# Reshaping a nanobody against a HicB-like antitoxin

A tryptophan on a strand is the landmark of this site on the target, a HicB-like antitoxin domain-containing protein from a toxin-antitoxin system. The site also includes a cluster of acidic residues and a helix bearing tyrosine and arginine.

Target sequence: MKFNIVLEEDLEDGGYIVHCPALKGCWSQGDTAEEALQNIKEAIAGYLKTLNERAMLDVKIQRKAQIREVAVA

Starting nanobody: EVQLVESGGGLVKPGGSLRLSCAASGFTISRRFMAWFRQAPGKEREFVSAIISRDNTEYADSVKGRFTISRDNAKNSLYLQMNSLRAEDTAVYYCAAQGGGFFLWNPGDYDVWGQGTLVTVSS

In silico complex, binder last:
């Protein structure tokens, strides 16, 4: 699965900042564009893991409901 | 020694304004994403705002339009301008610097914290 990211050079402070607009608050940075891109991949994966875990904290299970898992490629 | 020190908290009436300051020492704030969190009595610490760069800021929905985060790189300081304050804004406010984590809103991704400054919004 692919995500669109926004990569920009931080002309004031140097280096690159990057974020994933689909995932609010998912930002990363790097000294080079390549480093920033690698770091945002890790950030996206961690973001989705955290969202999945936190979503279950508020789930209310009704009668006949099941918690199941699916893998997404 | 890496340190963050908040100041500017106090008692204010609803609708009022306060400006919080956070002085950093032992590191350069422009090298990290910086954020404000707050903790009301009996509640978990929650995200308020973060600054990624001069032009890139994020806000919790509950404070958007009322609070403004900024930084002054020359003074190595972070600020939070709080306008239109409400009773719900009463909390200890913490300044934080992101460590190796990935999410602006997750306290666990921040490894430098101040001791906090109390903001009380009361009639």
């Amino acid at each position: 699965m692919k995500f669109n990211i926004v990569l920009e050079e931080d002309l004031e402070d140097g280096g690159y900042i990057v974020h994933c607009p689909a995932l609010k608050g998912c930002w990363s940075q790097g000294d080079t564009a390549e480093e920033a891109l690698q770091n945002i991949k890790e950030a996206i994966a961690g973001y989705l893991k955290t969202l999945n875990e936190r979503a279950m904290l508020d789930v209310k299970i009704q009668r006949k409901a099941q918690i199941r898992e699916v893998a997404v490629a | 020694e890496v340190q963050l020190v908040e100041s500017g908290g106090g008692l204010v009436k609803p609708g009022g304004s306060l400006r919080l300051s956070c002085a950093a020492s032992g590191f350069t704030i422009s090298r990290r994403f910086m954020a404000w969190f707050r903790q009301a009595p009996g509640k978990e610490r929650e995200f308020v705002s973060a600054i990624i760069s001069r032009d890139n800021t994020e806000y919790a929905d509950s404070v958007k339009g009322r609070f403004t985060i900024s930084r002054d790189n020359a003074k190595n300081s972070l600020y939070l301008q709080m306008n239109s304050l409400r009773a719900e804004d009463t909390a200890v406010y913490y300044c934080a610097a992101q460590g190796g984590g990935f999410f602006l809103w997750n306290p666990g991704d921040y490894d430098v914290w101040g001791q906090g400054t109390l903001v009380t919004v009361s009639s």

All structures and binding effects here are computed estimates that only experiments could confirm. Each variant is compared with the parent sequence, the best design so far. Numbering runs sequentially along each chain, not by an antibody scheme.

## F103I + N106E

What happens when CDR3 takes on F103I and N106E?

Prediction: The pair is predicted to be neutral, so the parent sequence stays. I103 keeps phenylalanine's packing on target Y47 and T50 but loses G46, while E106 turns a hydrogen bond to target R54 into a salt bridge. The loss and gain may cancel.

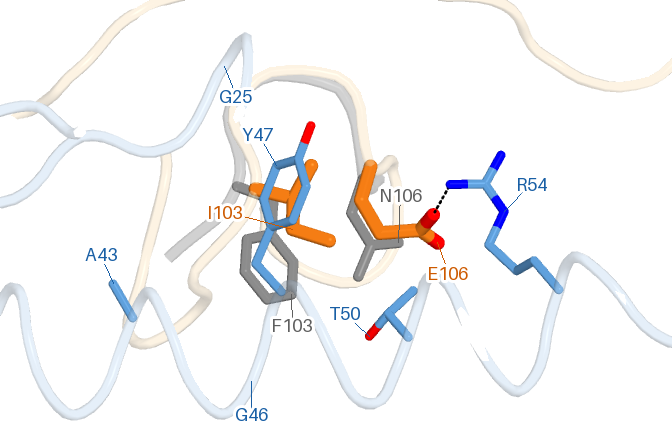
F103I + N106E near target Y47, T50 and R54, with old side chains gray, new ones orange and target residues blue. The close-ups each come from a single predicted structure, whose polar contacts are dashed; the description keeps to bonds found in a majority of the models.

## F33L + F103Y

Can two phenylalanines be exchanged, with F33L in CDR1 and F103Y in CDR3?

Prediction: The variant ranks worse. F33 lies against target W27, S28 and Q29, and F103 against the helix. The variant cannot be placed reliably, so contacts cannot show which substitution is responsible.

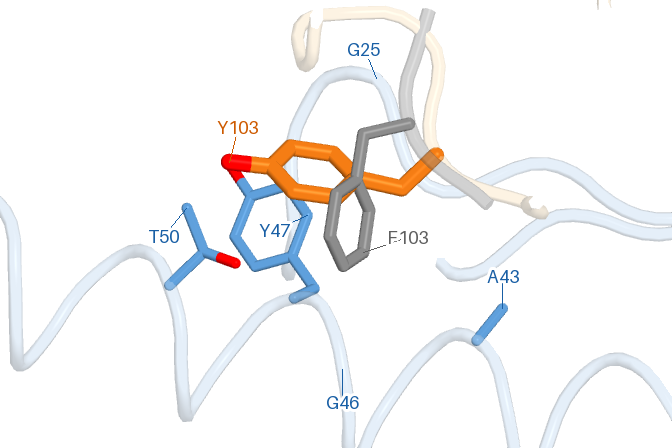
F103Y beside target G46, Y47 and T50.

## S53L + N106A

Do the nonpolar substitutions S53L in CDR2 and N106A in CDR3 help?

Prediction: Predicted binding is reduced. S53 grazes target D10 and I17, and N106 hydrogen-bonds to target R54. Alanine's side chain cannot make that bond and leucine may crowd its surroundings, though the new arrangement is uncertain.

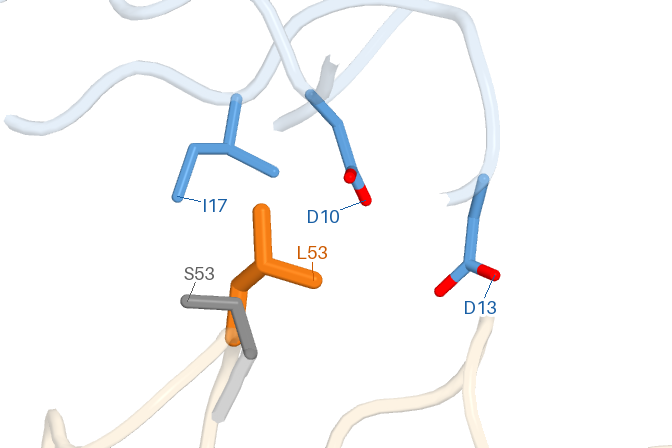
S53L near target D10, D13 and I17.

## S30T + I52E

How does S30T in CDR1 fare alongside I52E in CDR2?

Prediction: The predicted effect is negative. S30 rests on target D13, and I52 on target I17 and W27. No dependable model emerges, but putting a charge against that hydrophobic patch is plausibly costly.

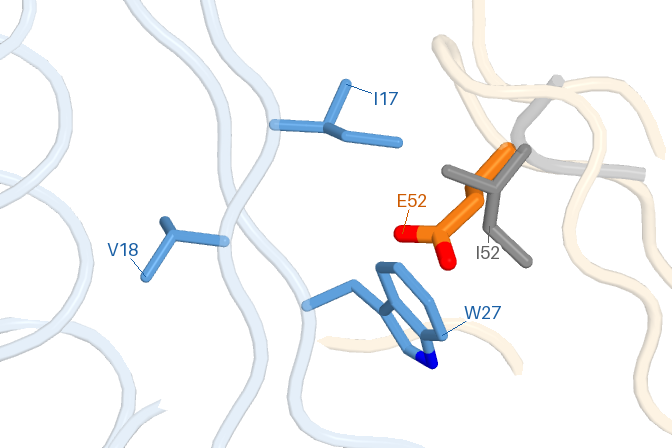
I52E, overlaid on the parent's pose, near target I17 and W27.

## S53Y + F102Y

What about two tyrosines, S53Y in CDR2 and F102Y in CDR3?

Prediction: This variant scores below the parent sequence. Small S53 only brushes the target, while F102 packs against target E42 and A43. Added bulk may be the problem, but neither tyrosine can be positioned with confidence.

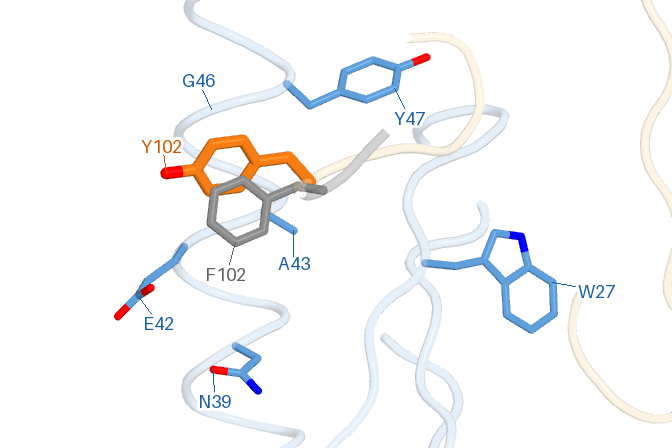
F102Y near target W27, E42 and A43.

## F103N + W105F

What follows from shrinking two CDR3 aromatics with F103N and W105F?

Prediction: Predicted binding is improved, and this becomes the parent sequence. Of F103's helix contacts, N103 retains only target Y47. W105 packs against target Y47, T50 and R54 and hydrogen-bonds to the K24 backbone, whereas F105 settles on K24 and G25. Binder framework residue D61 loses its salt bridge to target K24. These contacts, mostly losses, do not readily explain the gain.

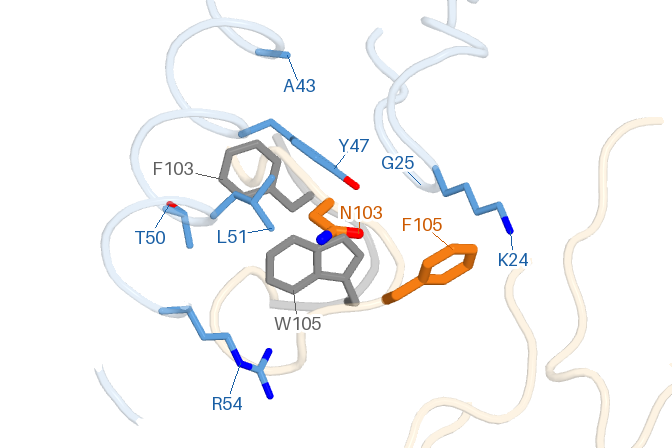
F103N + W105F near target K24, G25, Y47 and T50.

## R32T + S53G

Does trimming side chains with R32T in CDR1 and S53G in CDR2 matter?

Prediction: The pair is predicted to be deleterious. T32 gives up arginine's faint contact with target Q29, and G53 grazes target D10 and I17 as serine does. Binder F102 also loses target Y47, so the cost may be indirect, through loop shape.

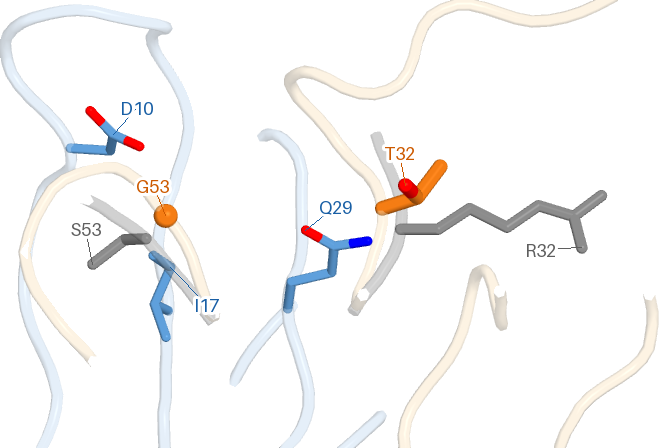
R32T + S53G near target D10, I17 and Q29.

## R31K + R54G

What if the binder swaps two arginines, through R31K in CDR1 and R54G in CDR2?

Prediction: It ranks worse. K31 preserves the backbone hydrogen bond to target Q29. Glycine, however, removes binder R54's packing and salt bridge with target E12, and framework N73 loses its hydrogen bond to target D13. The acidic loop seems to favor a positive partner.

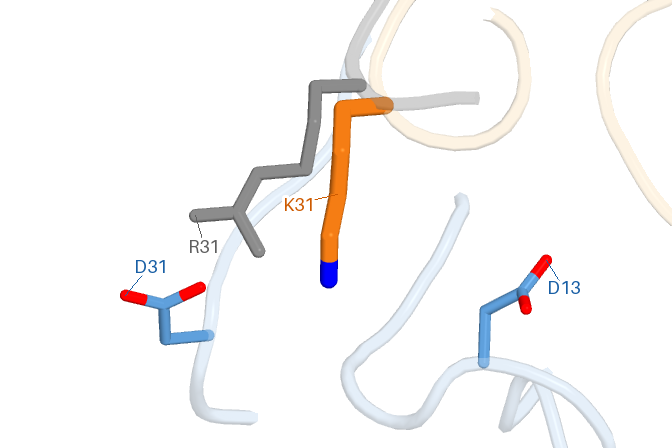
R31K near target D13 and D31.

## F33V + S53D

How does the binder respond to F33V in CDR1 with S53D in CDR2?

Prediction: It scores far below the parent sequence, with no trustworthy placement. Valine probably cannot cover target W27, S28 and Q29 as F33 does, and aspartate may be repelled by target D10, which S53 lightly touches.

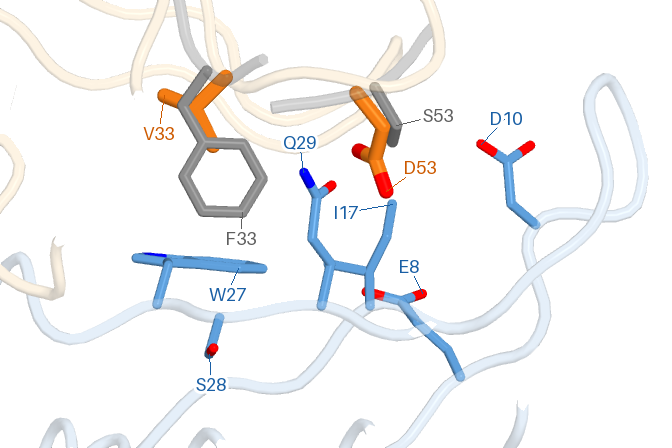
F33V + S53D near target D10, I17, W27 and Q29.

## S30K + F33Q

Does CDR1 suit the polar pair S30K and F33Q?

Prediction: Predicted binding is reduced. K30 rests on target D13, like serine. Q33 packs against target W27 and hydrogen-bonds to its backbone, but loses S28 and Q29, suggesting that the bond does not repay the ring's broader coverage.

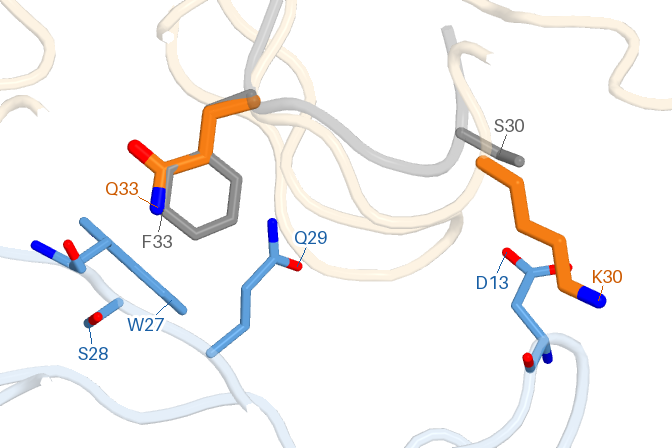
S30K + F33Q near target D13, W27, S28 and Q29.

## R31K + N56Y

What does R31K do when paired with N56Y in CDR2?

Prediction: The predicted effect is negative. Y56 keeps asparagine's hydrogen bond to target E8 and contact with W27, adding packing on E8. This time K31 loses the backbone hydrogen bond to target Q29, which may outweigh that addition.

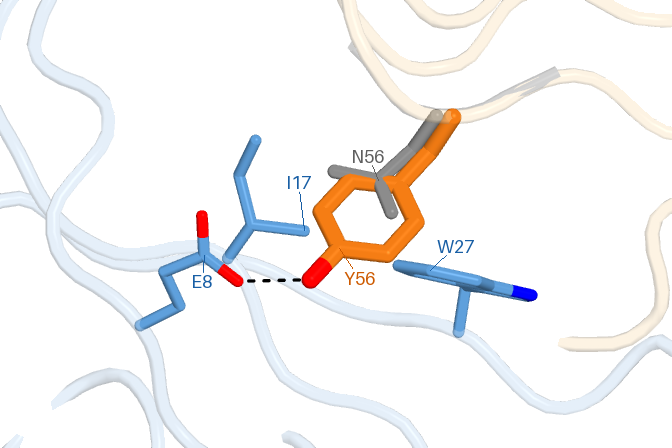
N56Y beside target E8, I17 and W27.

## N56Y + N103D

And if N56Y comes with N103D in CDR3?

Prediction: The variant ranks worse. Y56 keeps the hydrogen bond to target E8 and extends its packing from W27 to E8 and I17. D103 touches target Y47 just as asparagine does. The contacts leave the drop unexplained, though the new charge may be unwelcome.

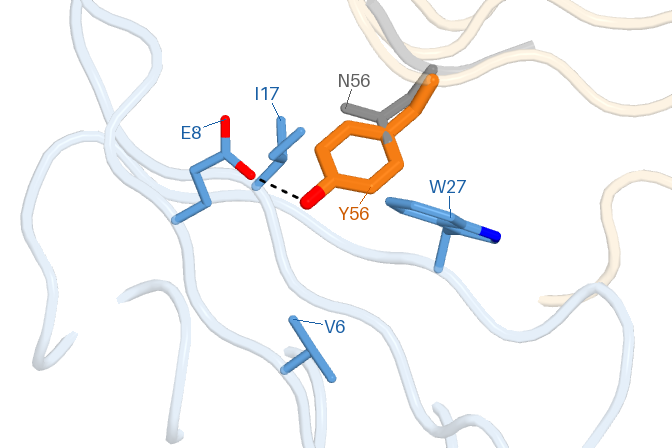
N56Y among target V6, E8, I17 and W27.

## N56Y + F102G

What comes of combining N56Y with F102G in CDR3?

Prediction: The pair is predicted to be beneficial and is carried forward. Y56 again covers target E8, I17 and W27. G102 trades the ring's packing on target A43, G46 and Y47 for a backbone-to-backbone hydrogen bond with W27. Binder G99 and G100 gain backbone bonds to target Q29, and binder F33 takes over target I17 from I52. Glycine plausibly lets CDR3 lie along the target strand, although neither substitution is tested alone.

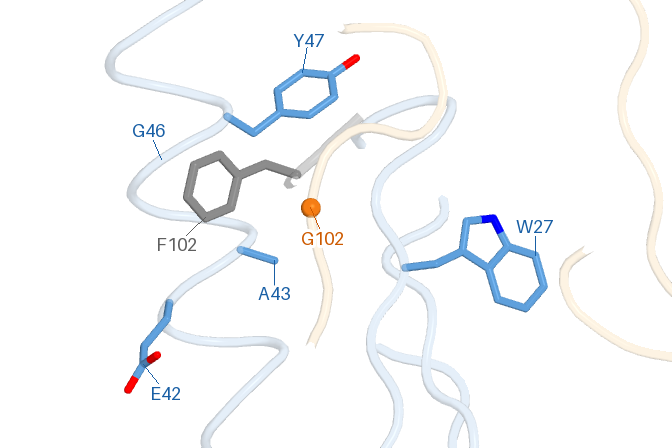
F102G near target W27, A43, G46 and Y47.

## F33I + N106F

Can CDR1 give up a ring through F33I while CDR3 gains one through N106F?

Prediction: This scores below the parent sequence. F106 packs against target T50 and R54, which asparagine now only skims. I33 keeps target W27 and Q29 and adds a backbone bond to Q29, but loses I17 and S28, while binder G99 loses its own bond to Q29. Again, aromatic coverage at position 33 appears valuable.

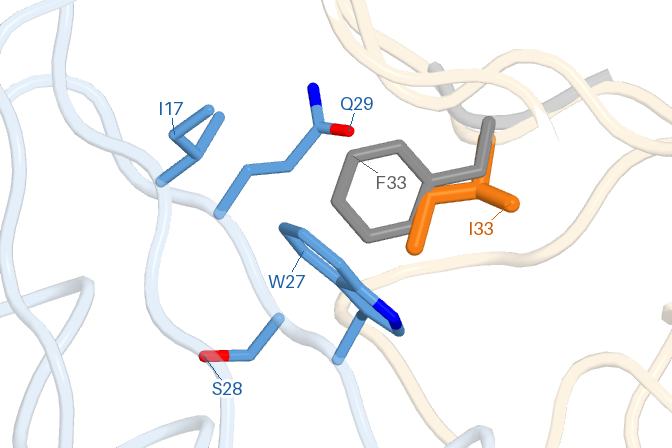
F33I beside target I17, W27, S28 and Q29.

## D55R + N106D

What do the charge changes D55R in CDR2 and N106D in CDR3 bring?

Prediction: The variant ranks better and becomes the parent sequence. D55 has no stable contact, whereas R55 forms a salt bridge with target E12. D106 replaces a glancing helix contact with a salt bridge to target R54, and the binder's own R54 gains packing on target D13. Both new charges complement their surroundings, so either or both may contribute.

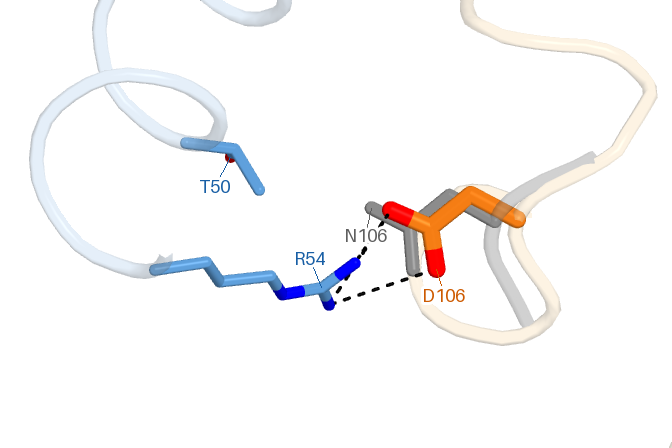
N106D beside target T50 and R54.

## G99D + G102S

What happens when two CDR3 glycines acquire side chains, as G99D and G102S?

Prediction: Predicted binding is reduced. D99 keeps the backbone bond to target Q29, but S102 exchanges the bond with target W27 for packing on A43 and Y47. Binder G100 gains a bond to target S28, and binder R55 switches from target E12 to E8. Binder F33 and R54 lose packing on target I17 and D13, respectively. The loop's fit along the strand is probably disturbed.

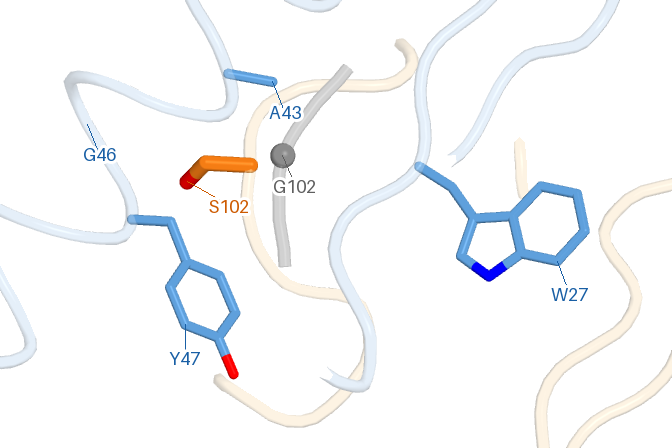
G102S near target W27, A43 and Y47.

## The resulting design

The best design carries D55R + N56Y + F102G + F103N + W105F + N106D. It ranks far better than the start, and its interface is predicted with moderate confidence.

Final sequence: EVQLVESGGGLVKPGGSLRLSCAASGFTISRRFMAWFRQAPGKEREFVSAIISRRYTEYADSVKGRFTISRDNAKNSLYLQMNSLRAEDTAVYYCAAQGGGGNLFDPGDYDVWGQGTLVTVSS

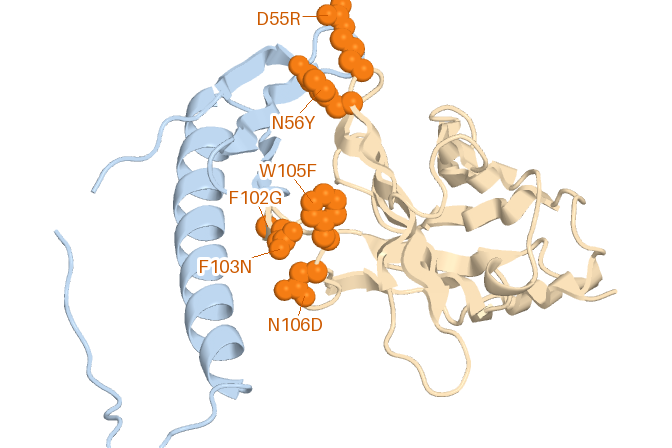
The final complex, with the target pale blue, the binder pale orange and side chains that differ from the start as orange spheres.

## What this target wants

The predictions favor covering target W27 and I17 with aromatic and aliphatic side chains, here binder F33, I52 and Y56, with L104 also against W27. They favor a glycine-rich CDR3, where G99, G100, G102 and L104 make backbone bonds to target Q29, W27 and G25. The smaller N103 and F105 are preferred as a pair.

Complementary charges flank this core. Binder R54, R55 and framework R71 face target E12 and D13, supported by binder N73, while binder D106 meets target R54.

Because substitutions always come in pairs, the cautions are inferences. The predictions discourage replacing binder F33, removing the arginine at binder position 54, changing S53, placing acids at 52 or 103, and adding side chains at 99 and 102 together.